# Nanobody variants against a bacterial YcfA-like protein

Target, YcfA-like protein: MKSISGKKLCKIIEKLGWQLKRVTGSHHIYTKENKEAILVIPVHGNRDLPIGTLKQIMKDANLTENDL

Starting nanobody, numbered sequentially along the chain: EVQLVESGGGLVQPGGSLRLSCAASGFSIRDIPAIGWVRRAPGKGEELVARLLPRYGFTSYADSVKGRFTISADISKNTAYLQMNSLRVEDTAVYYCAKSSNPIVFLLSNFDYWGQGTLVTVSS

Nothing here has been tested at the bench: all structures and all effects on binding are a model's predictions.

## Y56->S

Y56, in the binder's CDR2, lies against target T24, H27, I29 and V40 and makes backbone hydrogen bonds to target R22 and T24. With serine in its place, predicted affinity decreases sharply, and the starting design remains the running best. The mutant cannot be placed reliably on the target. Serine is probably too small and polar to cover this patch of strand residues.

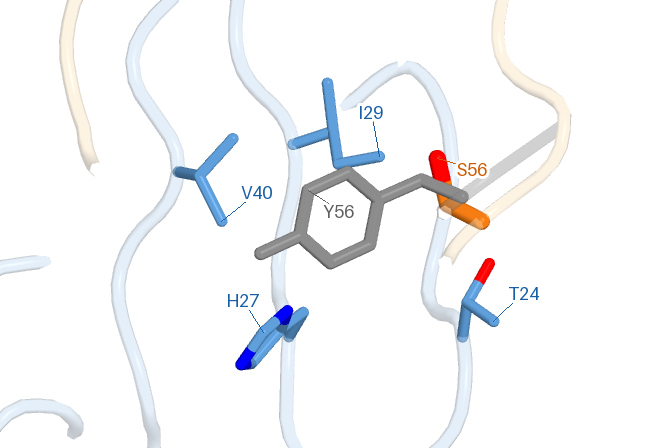
Y56->S beside target T24, H27, I29 and V40, with the old side chain in gray, the new one in orange and target residues in blue. In every panel, a dashed line is a polar contact in that particular model; a bond that most other predictions lack is treated as absent in the text.

## R55->Q

The neighboring binder residue, R55, only grazes target T24. The predicted effect of glutamine is negative, so arginine stays. The new side chain is just as marginal to T24, and the contacts do not account for the loss.

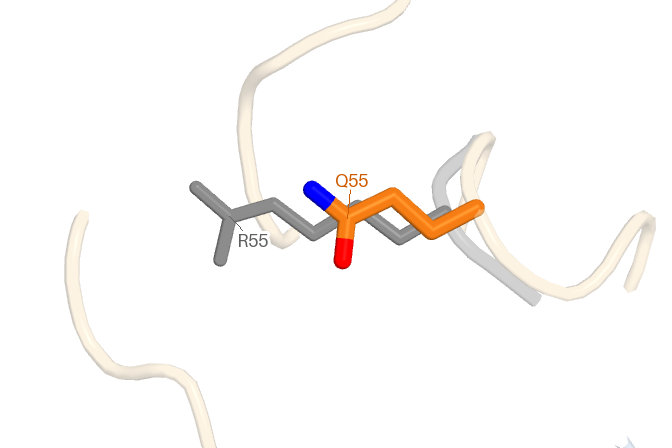
R55->Q, with no target residue near enough to be drawn.

## F58->L

Binder F58, also in CDR2, spreads across target K21, R22, I29, T31 and I38. The leucine mutant is far inferior by the score and is set aside. Its modelled position is uncertain. Since leucine is also hydrophobic, the result suggests that the breadth or flatness of the ring matters here.

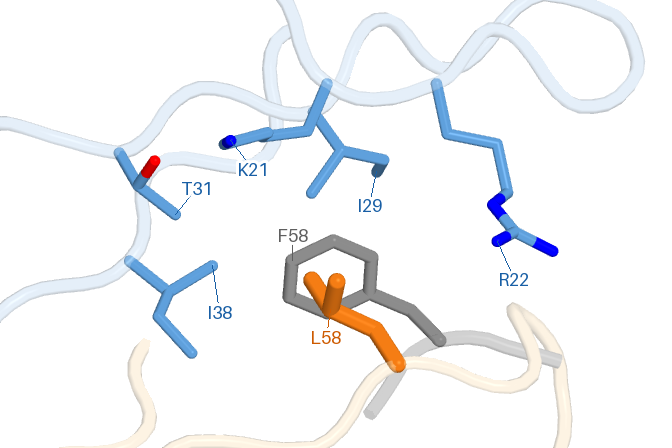
F58->L among target K21, R22, I29, T31 and I38.

## Y56->Q

Glutamine replaces binder Y56, whose ring covers target T24, H27, I29 and V40. This swap is predicted to impair binding and is not kept. No dependable model of the complex emerges. Glutamine is longer than serine, but its polar amide is plausibly a poor partner for the hydrocarbon side chains of I29 and V40.

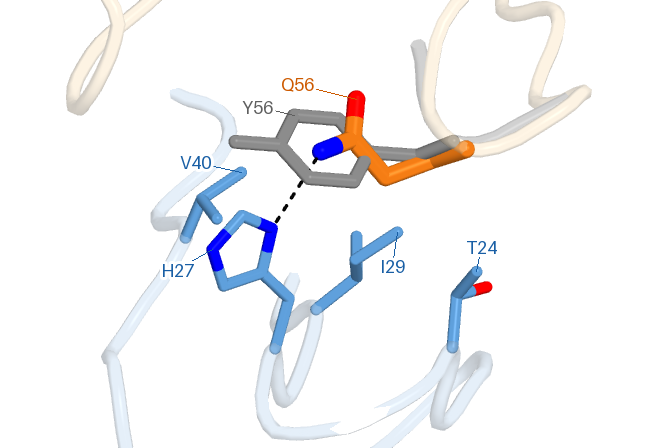
Y56->Q with target T24, H27, I29 and V40.

## I104->L

In the binder's CDR3, I104 rests on Q56 of a target helix and is swapped for its isomer, leucine. Predicted affinity increases, and the mutant becomes the running best. L104 keeps the Q56 contact and also reaches target T53. Leucine branches one carbon farther from the backbone, which may let it span more of the helix surface.

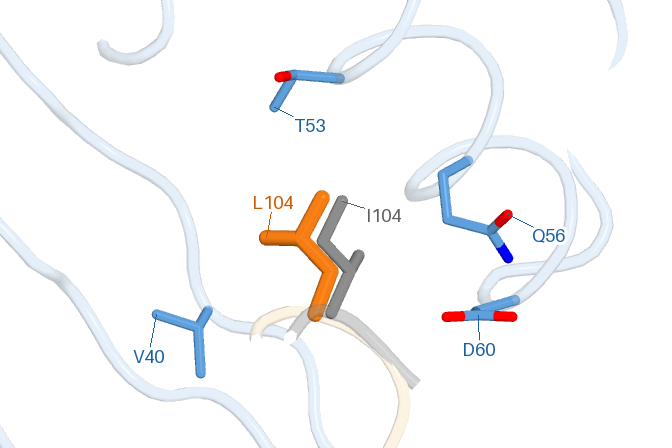
I104->L near target V40, T53, Q56 and D60.

## L107->S

Binder L107, in CDR3, leans on the target loop residues E36 and A37. Serine here is predicted to diminish binding greatly, leaving the running best unchanged.

S107 still touches both residues and adds a hydrogen bond to target D60. Elsewhere, binder Y56, G57 and S60 gain contacts with target H27, R22 and I38, respectively, while binder F58 loses target R22 and binder L104 loses target Q56. Those losses and the smaller side chain may outweigh the added hydrogen bonds.

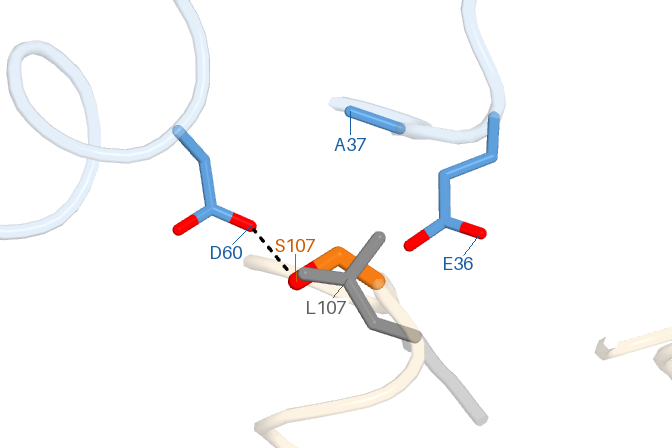
L107->S with target E36, A37 and D60.

## F106->I

Binder F106, in CDR3, sits against target I38 and V40. Isoleucine is predicted to improve binding, and the swap joins I104->L in the running best.

I106 contacts only I38, but the two now share a hydrogen bond between their backbones. Binder L104 forms the same kind of bond with target V40 and also meets target P42. Binder N102 gains a hydrogen bond to target Q56, which binder V105 no longer touches. A smaller, β-branched residue suits an extended backbone and probably helps CDR3 pair with the edge of the target strand.

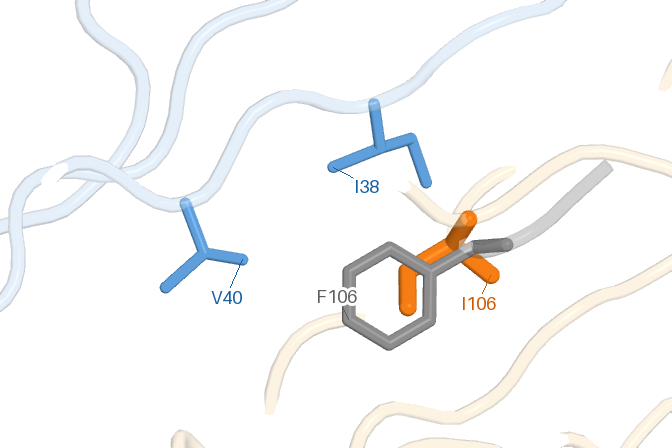
F106->I next to target I38 and V40.

## L107->F

Phenylalanine takes the place of binder L107, which contacts target E36 and A37. The predicted effect is strongly negative, and the swap is dropped. The ring retains both contacts and extends to target D60, while target R22 trades its contact with binder F58 for a backbone hydrogen bond with binder G57. A bulky nonpolar ring may shield the D60 carboxylate from water without offering it a partner.

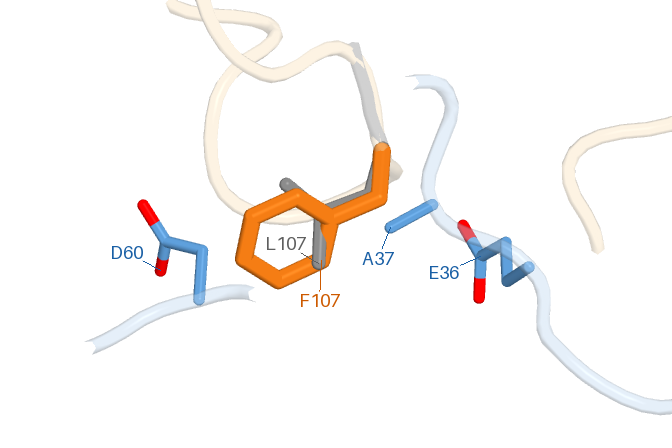
L107->F with target E36, A37 and D60.

## I106->L

Binder I106 engages target I38 through both side-chain packing and a backbone hydrogen bond. The leucine mutant is inferior by the score, so isoleucine is retained. L106 preserves the hydrogen bond but loses the packing. As the two residues are isomers, the difference likely lies in shape, with the β-branch fitting better against I38.

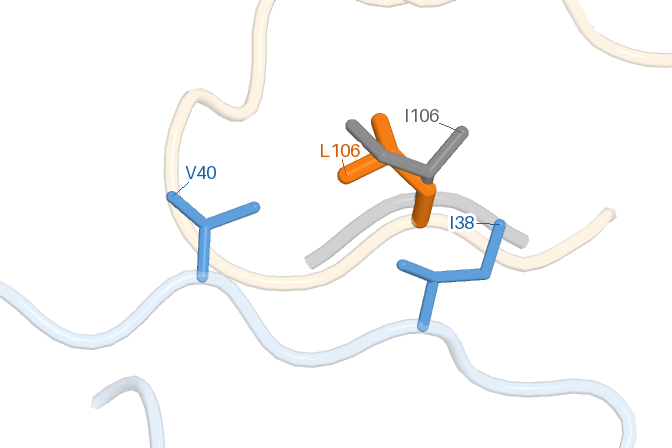
I106->L next to target I38 and V40.

## L53->K

L53, in the binder's CDR2, also touches target I38. When it becomes lysine, predicted affinity decreases steeply, and the running best stands. The model gives no trustworthy arrangement for this mutant. Binder R51, F58 and I106 gather around I38 as well, so a likely cost is placing a charge within a largely nonpolar cluster.

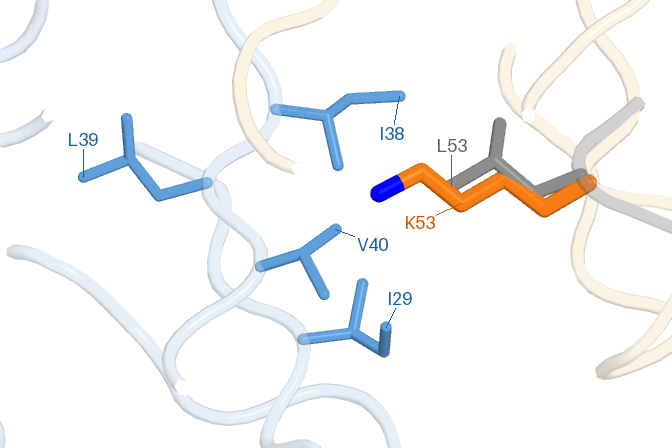
L53->K laid onto the earlier design's pose, with target I29, I38, L39 and V40.

## V105->R

In the running best, binder V105 of CDR3 nestles against target L39 and D60, where strand meets helix. Arginine is predicted to impair binding severely and is not carried forward. The resulting complex is too uncertain for its contacts to be read. Although D60 offers an opposite charge, the site may be too confined for so long a side chain.

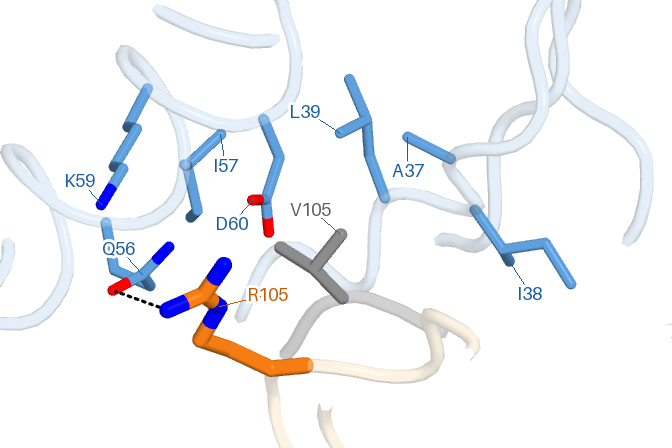
V105->R amid target A37, I38, L39, Q56, I57, K59 and D60.

## L107->R

Arginine replaces binder L107, which lies along target E36 and A37. This mutant is superior by the score and becomes the running best, retaining I104->L/F106->I.

R107 keeps both loop contacts and forms a salt bridge with target D60, although binder L104 gives up a contact with target I57. Arginine's aliphatic stem appears to stand in for leucine while its charged tip complements D60, a combination that neither serine nor phenylalanine provides.

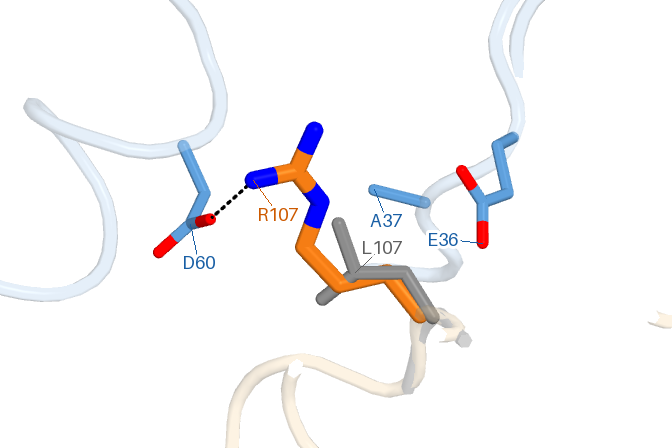
L107->R with target E36, A37 and D60.

## G57->D

Binder G57, in CDR2, makes only glancing contact with target R22. Aspartate leaves predicted affinity essentially unchanged, and the running best keeps glycine. D57 likewise only brushes R22 and forms no salt bridge, which may be why the complementary charge brings no benefit.

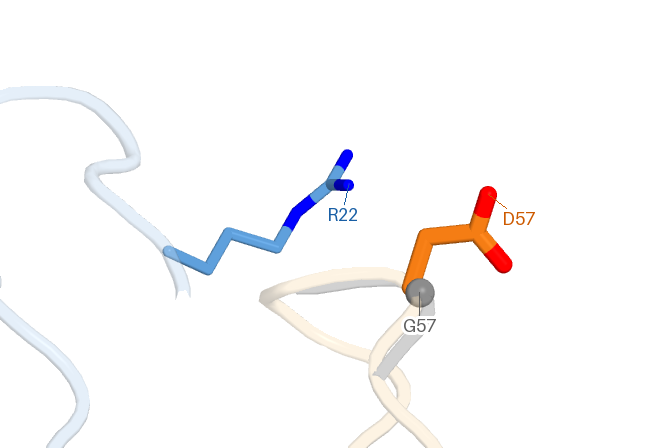
G57->D near target R22.

## Y56->F

This swap removes the hydroxyl from binder Y56, which in the running best covers target T24, H27, I29 and V40 and has a backbone hydrogen bond to target R22. The predicted effect is about neutral, and tyrosine stays. F56 reproduces all of these contacts, suggesting that the hydroxyl contributes little.

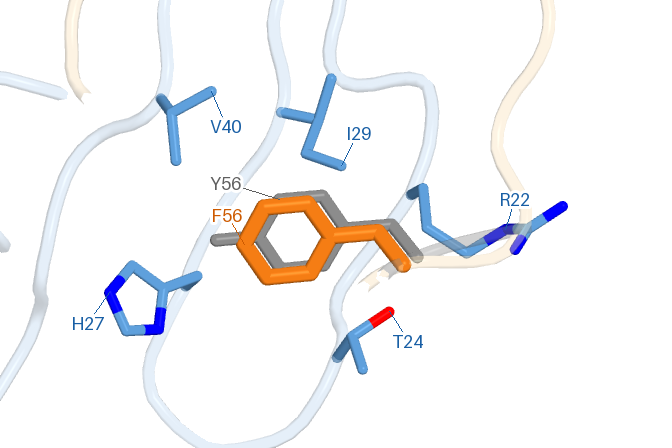
Y56->F with target R22, T24, H27, I29 and V40.

## P103->L

Binder P103, in CDR3, scarcely reaches target V40. Leucine is predicted to diminish binding, and the mutant is discarded. L103 makes no more of V40 than proline does, and binder Y56 gains a hydrogen bond to target H27, so the contacts leave the decline unexplained. Proline may help by restricting the conformation of the loop.

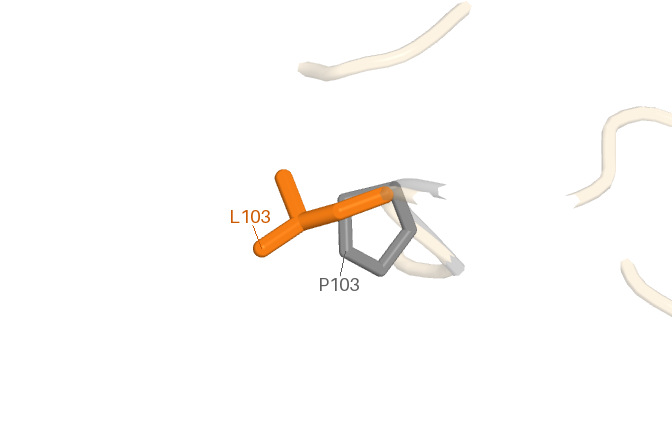
P103->L, with no target residue within drawing distance.

## Y56->L

An aliphatic side chain replaces the ring of binder Y56 over target T24, H27, I29 and V40. By the score, the mutant is roughly level with the running best, which is kept. L56 touches the same residues and makes backbone hydrogen bonds to target R22 and T24. Taken with the serine, glutamine and phenylalanine mutants, this suggests that the position needs hydrophobic bulk but not necessarily a ring.

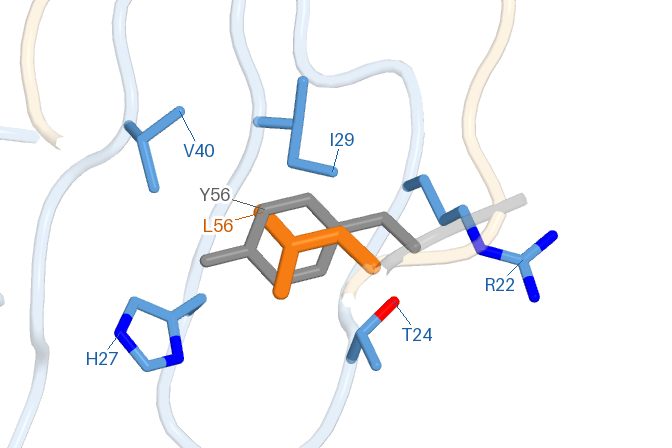
Y56->L with target R22, T24, H27, I29 and V40.

## V105->S

Serine replaces binder V105, the side chain set against target L39 and D60. Predicted affinity decreases, so valine remains. S105 stays in contact with D60 and hydrogen-bonds to it, but no longer touches L39. The polar bond apparently does not repay the loss of hydrophobic contact.

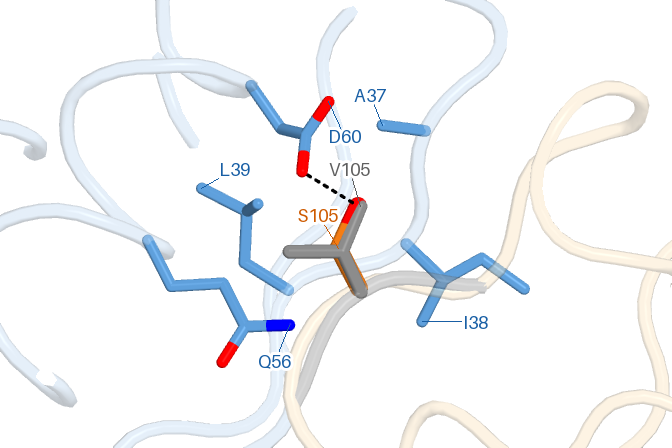
V105->S amid target A37, I38, L39, Q56 and D60.

## I104->L/F106->I/L107->R

The overall best design carries these three CDR3 swaps. It is far superior to the starting nanobody by the score, and its interface is modelled with confidence.

Final sequence: EVQLVESGGGLVQPGGSLRLSCAASGFSIRDIPAIGWVRRAPGKGEELVARLLPRYGFTSYADSVKGRFTISADISKNTAYLQMNSLRVEDTAVYYCAKSSNPLVIRLSNFDYWGQGTLVTVSS

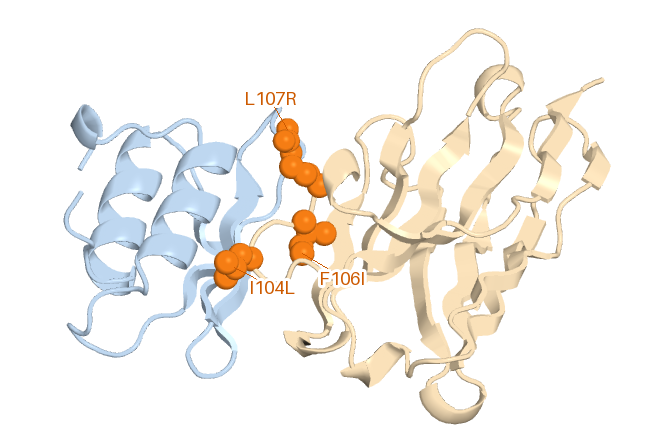
The whole final complex, with the target in pale blue, the binder in pale orange and the side chains of I104->L/F106->I/L107->R as orange spheres.

## What the predictions favor against this target

The predictions favor a binder that covers the target's strands with hydrophobic CDR2 side chains. Binder position 58 prefers the broad ring of phenylalanine, position 56 accepts tyrosine, phenylalanine or leucine, and L53 supplies a nonpolar partner for target I38.

In CDR3, they favor backbone pairing with target I38 and V40, supported by leucine at binder position 104 against the helix, compact valine at 105 against target L39, and β-branched isoleucine at 106. Binder position 107 does best with arginine, which both lies along the target loop and pairs with target D60. Binder R51 and L108 hydrogen-bond to target E36, and binder N102 to target Q56, but no mutant tests their importance.

The predictions argue against serine or glutamine at binder position 56, leucine at 58 or 106, lysine at 53, arginine or serine at 105, and serine or phenylalanine at 107. They also favor keeping binder R55 and P103 despite their minimal contact. An added hydrogen bond or a nearby opposite charge is not by itself predicted to boost binding; such groups seem to help when the side chain also preserves its packing.